Engineer: The surface this nanobody covers is a patch of helices and adjoining loops on a bacterial ACB domain-containing protein. Numbering runs sequentially along each chain, not by an antibody scheme.

Target: MNLDDNFKSAADRATKLPKRPPNDILLQLYALYKQGNEGDVTGDRPGFADFEGRAKFDAWNKIKGKSNDEAKQEYISLVEKLEQEAAG

Starting nanobody: QVQLQESGGGLVQPGGSLRLSCAASGRTTIINSRSWFRQAPGKEREFVAVANRLVDRTFYADSVQGRFTVSRDDAKNTVYLQMNSLKPEDTAVYYCAIRYPFNYDGTIDYWGQGTQVTVSA

This is the structural model for those sequences.
């Protein structure tokens, strides 16, 4: 299984988590996913009233410079950690 | 994977109140936002209100601020829109909508069927 296959598998499994992760973890998953697929954040920070868009932009911006492959590996690891913590 | 059913619409006089409900069934454990939109005849669908869990805030369109309140009952998997001081301009089909945290493009994941609200003397 190559990195891209494992990343796609992790993204699918994330949609099936039995418990909702904390919001900071959800933002981290968002950022790693975008960095893995698209690389560094582009465009302007969303307007002040768009609190969700700003939170997403800020989380992605924090990992600017991380390689696509490194972001994919971290995304996979985070999803696996969440699956392990939800195991019951 | 989610079915959304709105209810509580009807005919009401100006100044009156209605409470809309949107019952969700299926995979409801992980949702970022539950929102209300409306569409008047001949107009585009417009945002009304949202309960956003990712940022723990509610937001309202300017036209309804102070008159409408969104709330939820997690035990019933239901979101409500309390509409007070209704005006004829509020006449529309009201839709509920949800977005999951893992929809990374930011679009709405599921729409309800809609419930008609008519405000007329």
């Amino acid at each position: 299984m190559n990195l891209d296959d494992n990343f796609k598998s992790a993204a699918d499994r994330a949609t099936k988590l039995p418990k909702r992760p904390p919001n900071d973890i959800l933002l981290q998953l968002y950022a790693l996913y975008k960095q893995g697929n698209e690389g560094d954040v582009t465009g302007d920070r969303p307007g002040f009233a768009d609190f969700e868009g700003r939170a997403k932009f800020d989380a992605w911006n924090k990992i600017k410079g991380k390689s696509n492959d490194e972001a994919k590996q971290e995304y996979i690891s985070l999803v696996e950690k969440l699956e392990q913590e939800a195991a019951g | 994977q989610v079915q959304l059913q709105e209810s509580g619409g009807g005919l009401v006089q100006p100044g009156g109140s209605l409470r809309l409900s949107c019952a969700a069934s299926g995979r409801t454990t992980i949702i970022n936002s539950r929102s209300w939109f409306r569409q008047a005849p001949g107009k585009e669908r417009e945002f009304v209100a949202v309960a956003n869990r990712l940022v723990d805030r509610t937001f309202y369109a300017d036209s309804v601020q102070g008159r409408f309140t969104v709330s939820r009952d997690d035990a019933k998997n239901t979101v409500y829109l309390q509409m007070n001081s209704l005006k004829p301009e509020d006449t529309a089909v009201y839709y509920c909508a949800i977005r999951y945290p893992f929809n990374y493009d930011g679009t709405i994941d599921y729409w309800g069927q809609g419930t008609q609200v008519t405000v007329s003397a």

What meets that surface?

Analyst: The binder's CDR1 lies against target Arg20, CDR2 spans Asn23 and Phe51, and CDR3 reaches Ala14, Leu26 and Tyr30. All structures and binding outcomes here are computed predictions, not measurements. Each mutant is compared with the template, the best design so far.

Engineer: Does Leu54Lys, in CDR2, raise binding?

Analyst: It doesn't; predicted binding falls sharply. Leucine rests against target Asn23, Leu26, Leu27, Glu52 and Lys56, whereas the lysine mutant cannot be placed reliably. Burying a charge beside two leucines is probably costly.

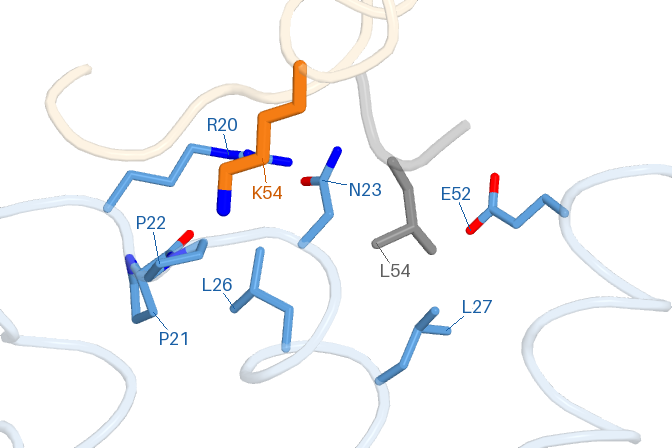
Leu54Lys laid onto the template's pose, with the old side chain gray, the new one orange, and target residues including Asn23, Leu26 and Leu27 blue. Throughout, dashed lines are the polar contacts of just the one model drawn; only those that persist from model to model count as bonds in the text.

Engineer: Which way does binding move with Arg57Lys, also in CDR2?

Analyst: It stays about flat in the prediction, so the template stands. Both side chains lie against target Phe51, suggesting that either long, positive residue suits the ring. Binder Thr29 gains hydrogen bonds to target Leu17 and Arg20 without evident benefit.

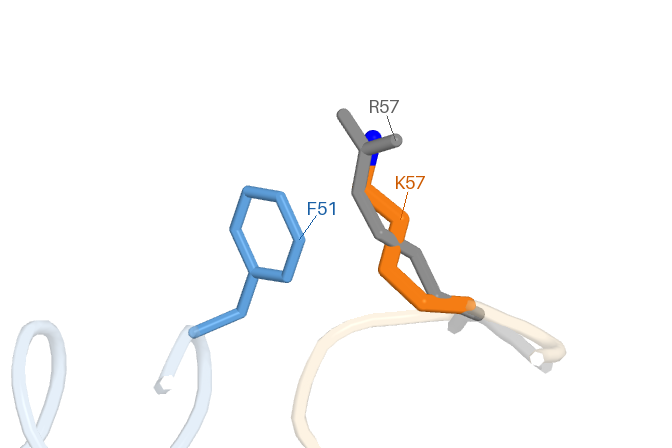
Arg57Lys beside target Phe51.

Engineer: Is the CDR2 mutant Val55Ile a stronger binder?

Analyst: No, it is predicted to be weaker. Both residues touch target Phe51 and Glu52, but binder Phe102 loses target Leu26. The extra carbon may shift the fit, though the local contacts don't explain the loss.

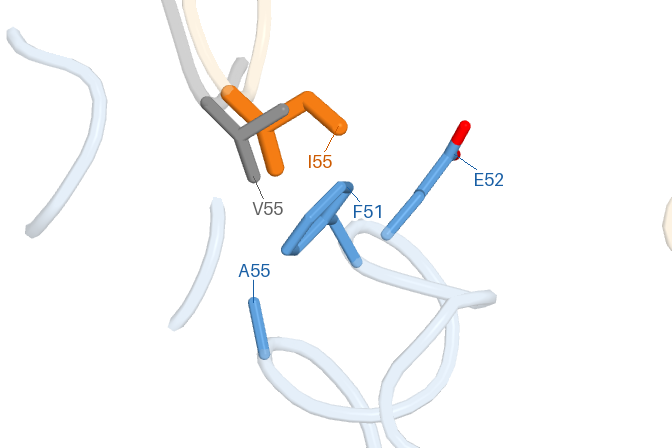
Val55Ile with target Phe51, Glu52 and Ala55.

Engineer: Would Pro101Phe, in CDR3, loosen the binder's grip?

Analyst: No, its modelled grip tightens greatly, and this becomes the template. Proline touches only target Leu26, while phenylalanine also reaches Tyr30. The larger nonpolar surface plausibly fills this site better, even though binder Leu54 and Phe102 both lose contact with Leu26.

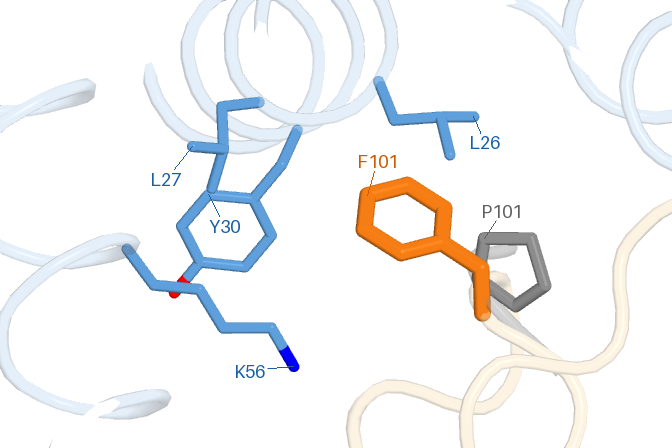
Pro101Phe with target Leu26, Leu27, Tyr30 and Lys56.

Engineer: Is binding preserved, improved or reduced after Asn52Glu in CDR2?

Analyst: Greatly reduced, by prediction. The binder's asparagine hydrogen-bonds to target Glu52. Glutamate still touches that residue but replaces the bond with two neighbouring negative charges. Their repulsion likely outweighs the contacts gained elsewhere.

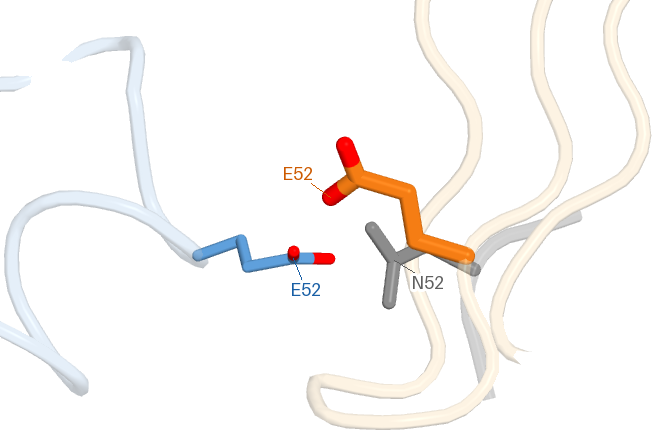
Binder change Asn52Glu beside target Glu52.

Engineer: Evaluate the effect of Arg57Ile on affinity.

Analyst: Computed affinity decreases steeply. Isoleucine keeps arginine's contact with target Phe51, but binder Phe59 loses its own. Since lysine is tolerated, this position seems to need length, flexibility or positive charge beside the ring, which a short, branched side chain cannot supply.

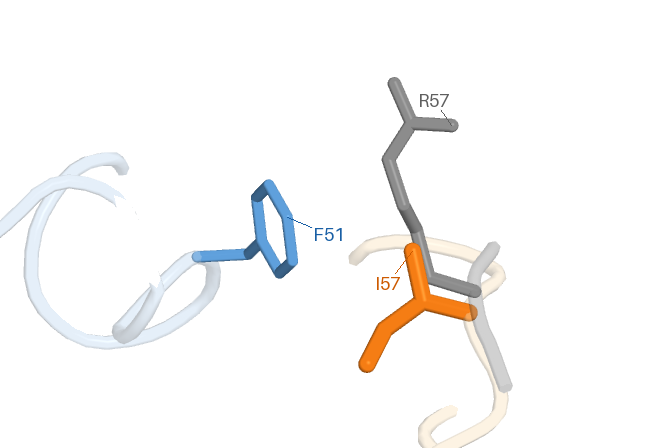
Arg57Ile beside target Phe51.

Engineer: Say whether Tyr104Phe, in CDR3, raises binding.

Analyst: It does in the prediction, and the change joins the template. Either ring sits against target Tyr30 and Tyr33. The starting design's hydrogen bond from binder Tyr104 to target Tyr75 is already absent, so shedding an unpaired hydroxyl may make burial easier. The gain comes despite binder Ile31 losing its backbone bond to target Arg20.

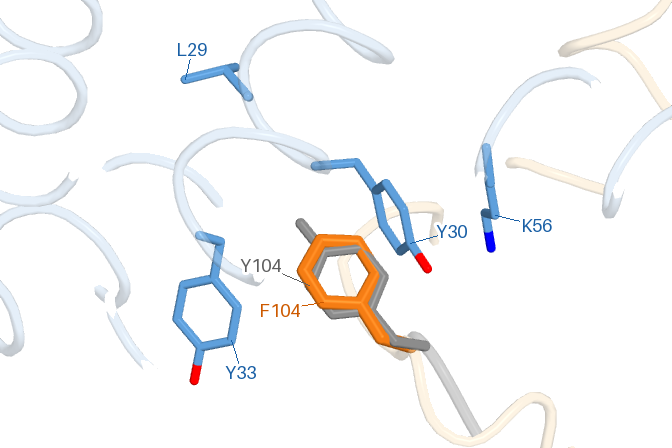
Tyr104Phe with target Leu29, Tyr30, Tyr33 and Lys56.

Engineer: Where does binding go with Asp105Gly, next along CDR3?

Analyst: Predicted binding hardly moves, and the template keeps aspartate. Neither residue has a lasting contact with the target, which may explain the indifference. Binder Ile31 regains its bond to target Arg20, to no clear effect.

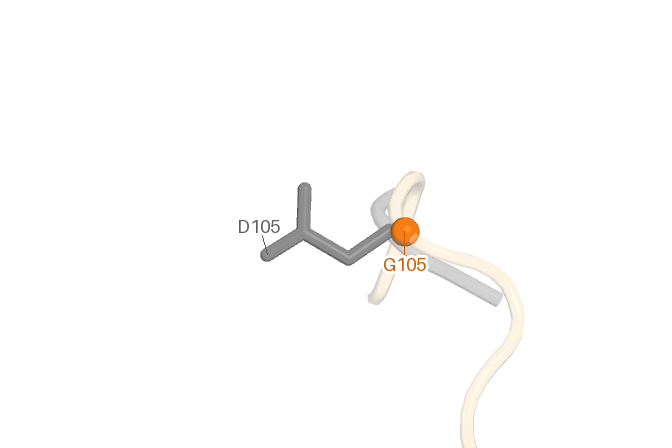
Asp105Gly, with no target residue close enough to draw.

Engineer: Does Phe102Ile, in CDR3, make a stronger binder?

Analyst: No, a much weaker one is predicted. Phenylalanine spans target Ala14, Thr15 and Leu29, while isoleucine reaches only Thr15. The ring apparently bridges two helices, and new CDR1 hydrogen bonds to target Arg20 don't compensate.

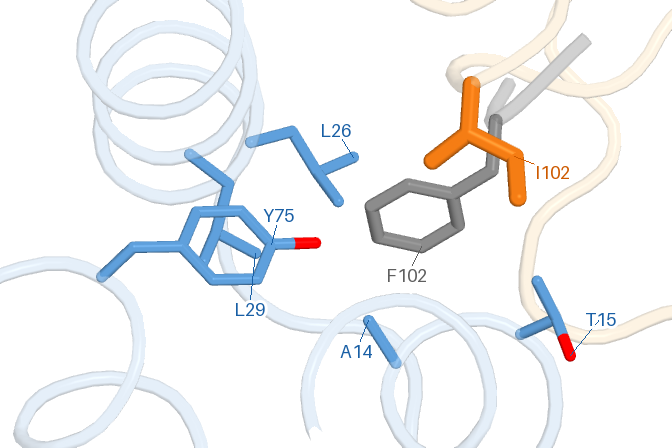
Phe102Ile with target residues including Ala14, Thr15 and Leu29.

Engineer: Would the Leu54Tyr mutant lose grip?

Analyst: Yes, its modelled grip loosens considerably. Tyrosine retains leucine's contacts with target Asn23, Leu27 and Glu52 and adds Ala55. However, binder Arg53 loses its backbone bond to target Asn23, and binder Val55 leaves target Glu52. The bulky ring may displace its neighbours.

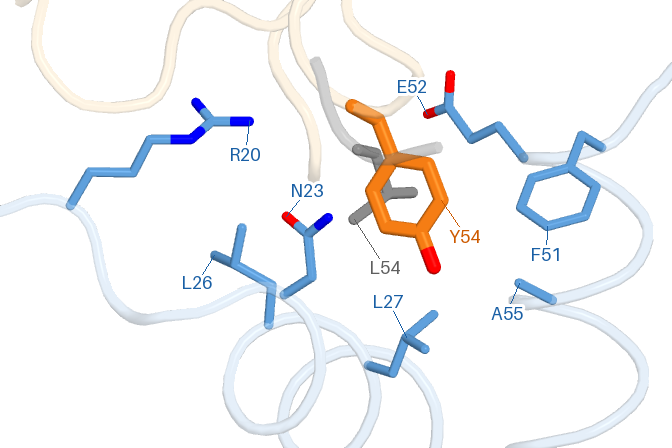
Leu54Tyr with target residues including Asn23, Leu27, Glu52 and Ala55.

Engineer: Does Phe101Tyr preserve, improve or reduce binding?

Analyst: It markedly reduces predicted binding. Tyrosine keeps target Leu26 but gives up Tyr30 and hydrogen-bonds to the backbone of Ala14. Meanwhile binder Phe102 loses target Ala14 and Leu29. Satisfying the hydroxyl seems to redirect the ring and spoil the adjacent packing.

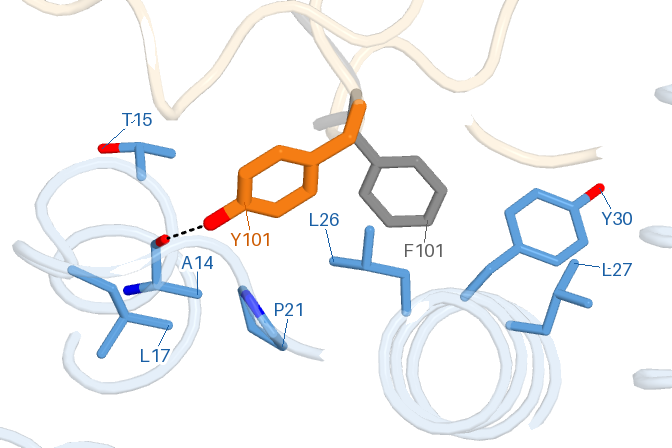
Phe101Tyr with target residues including Ala14, Leu26 and Tyr30.

Engineer: What does Leu54Asn do to affinity?

Analyst: Expected affinity drops heavily. Leucine's fit against target Asn23, Leu27 and Glu52 gives way to an uncertain binding arrangement. Asparagine is similar in size but polar, which suggests that this site needs hydrophobic character as well as shape.

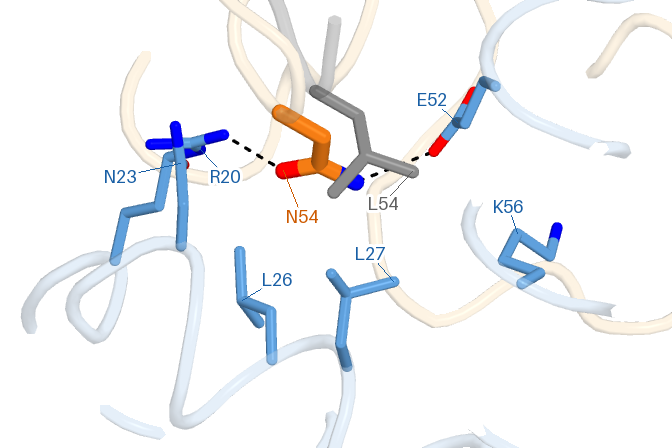
Leu54Asn with target residues including Asn23, Leu27 and Glu52.

Engineer: Does Phe102Leu raise binding?

Analyst: It doesn't; computed binding is far lower. In place of the ring's packing against target Ala14, Thr15 and Leu29, leucine only grazes Ala14 and Tyr75. As with isoleucine, being nonpolar seems insufficient without the ring's reach and flat face.

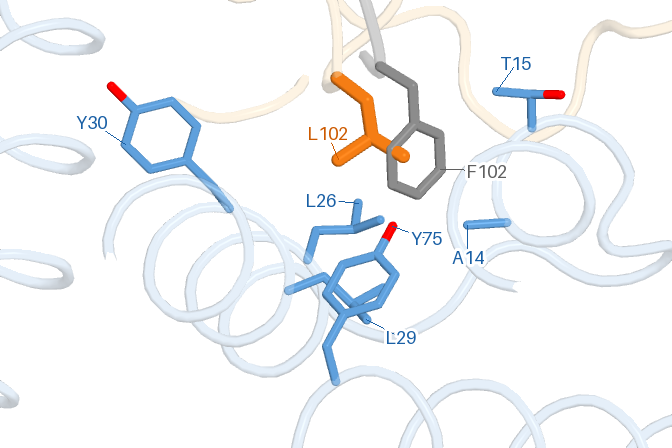
Phe102Leu with target residues including Ala14, Leu29 and Tyr75.

Engineer: In which direction does Phe101Leu move binding?

Analyst: Steeply downward in the prediction. Leucine holds target Leu26 and gains a backbone hydrogen bond to Lys56, but misses Tyr30. Like proline, it probably fills less of the available space than phenylalanine does.

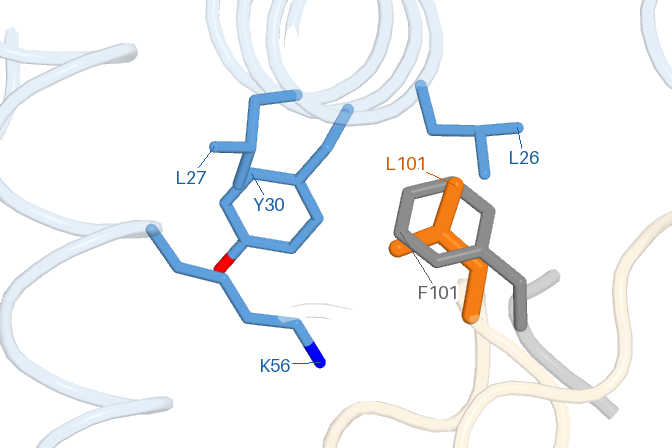
Phe101Leu with target Leu26, Leu27, Tyr30 and Lys56.

Engineer: Is the CDR1 mutant Ile30Arg a stronger binder?

Analyst: No, it is modelled as far weaker. Isoleucine nestles against target Leu17, whereas arginine lies along Thr15 and bonds to its backbone. That polar contact may be poor repayment for losing hydrophobic packing and bringing a charge into the interface.

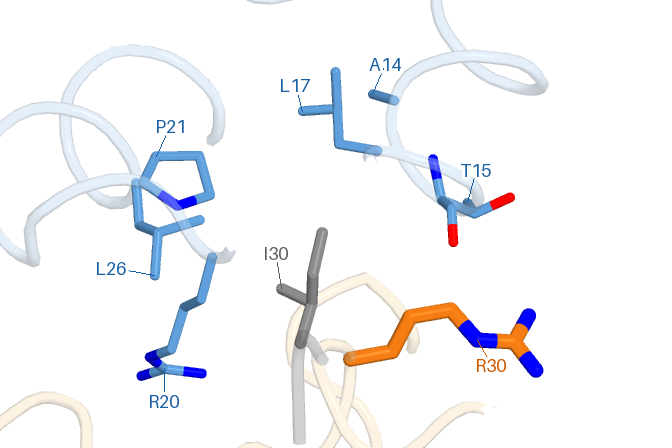
Ile30Arg with target residues including Thr15, Leu17 and Arg20.

Engineer: Would Leu54Phe cost the binder grip?

Analyst: Yes, its predicted grip loosens, though less than with tyrosine. The ring adds target Phe51 and Ala55 to leucine's contacts, but binder Arg53 loses its bond to target Asn23, and binder Arg57 parts from Phe51. Again, extra bulk appears to crowd the rest of CDR2.

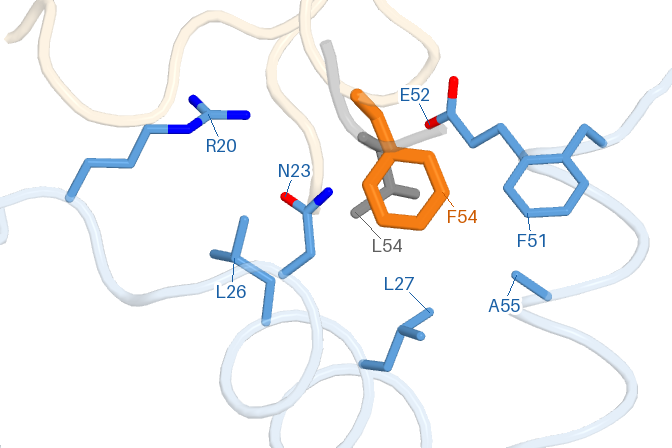
Leu54Phe with target residues including Asn23, Phe51 and Ala55.

Engineer: Is binding preserved, improved or reduced following Tyr100Leu in CDR3?

Analyst: Improved, by prediction, and the change is kept. Neither residue touches the target consistently, so the effect is presumably indirect, perhaps through how the loops settle. Binder Ile30 and Leu54 gain target Leu26, and binder Ile31 recovers its backbone bond to target Arg20, although binder Phe101 loses target Tyr30.

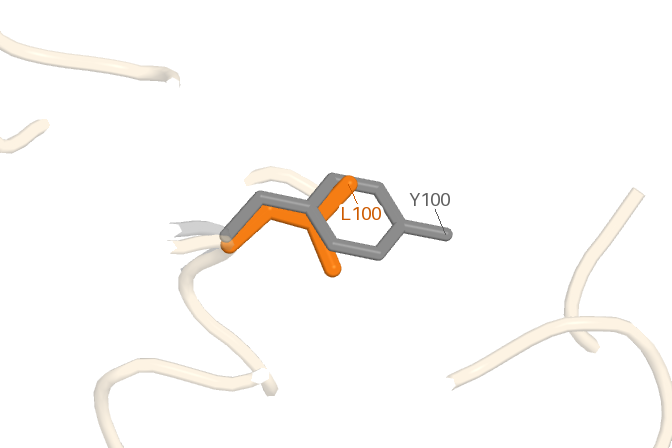
Tyr100Leu, with no target residue near enough to show.

Engineer: Which design is best overall?

Analyst: The one combining Pro101Phe, Tyr104Phe and Tyr100Leu. It is predicted to bind far better than the start, with a confidently modelled interface.

Its sequence is: QVQLQESGGGLVQPGGSLRLSCAASGRTTIINSRSWFRQAPGKEREFVAVANRLVDRTFYADSVQGRFTVSRDDAKNTVYLQMNSLKPEDTAVYYCAIRLFFNFDGTIDYWGQGTQVTVSA

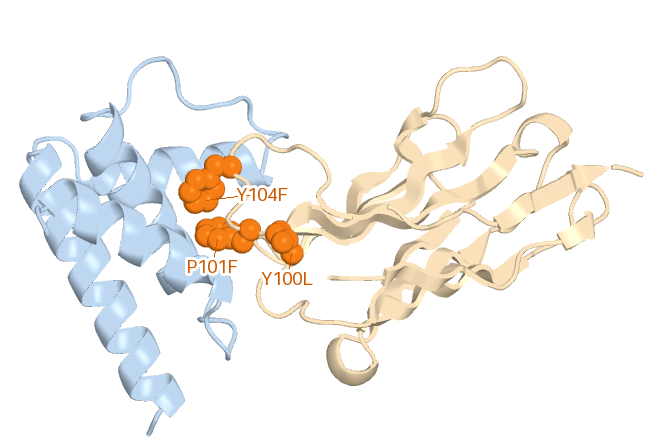
The final complex, with the target pale blue, the binder pale orange and the changed side chains as orange spheres.

Engineer: What does this target want from a binder?

Analyst: The predictions favor three phenylalanines in CDR3: Phe101 on target Leu26, Phe102 across Ala14, Thr15 and Leu29, and Phe104 against Tyr30 and Tyr33. Binder Leu100 appears to help indirectly. They also favor aliphatic side chains in the other loops, with binder Ile30 on target Leu17 and Leu26, and binder Leu54 on target Leu26 and Leu27.

Target Phe51 is met by binder Val55, Phe59 and either arginine or lysine at position 57. Target Glu52 takes hydrogen bonds from binder Asn32 and Asn52 and a salt bridge from Arg99, though of those three only Asn52 is tested.

On the binder, the predictions disfavor an acid at 52, arginine at 30, polar or aromatic residues at 54, isoleucine at 55 or 57, smaller side chains at 101 or 102, and ring hydroxyls at 101 or 104. They favor a snug nonpolar fit that leaves its neighbours in place over simply adding contacts.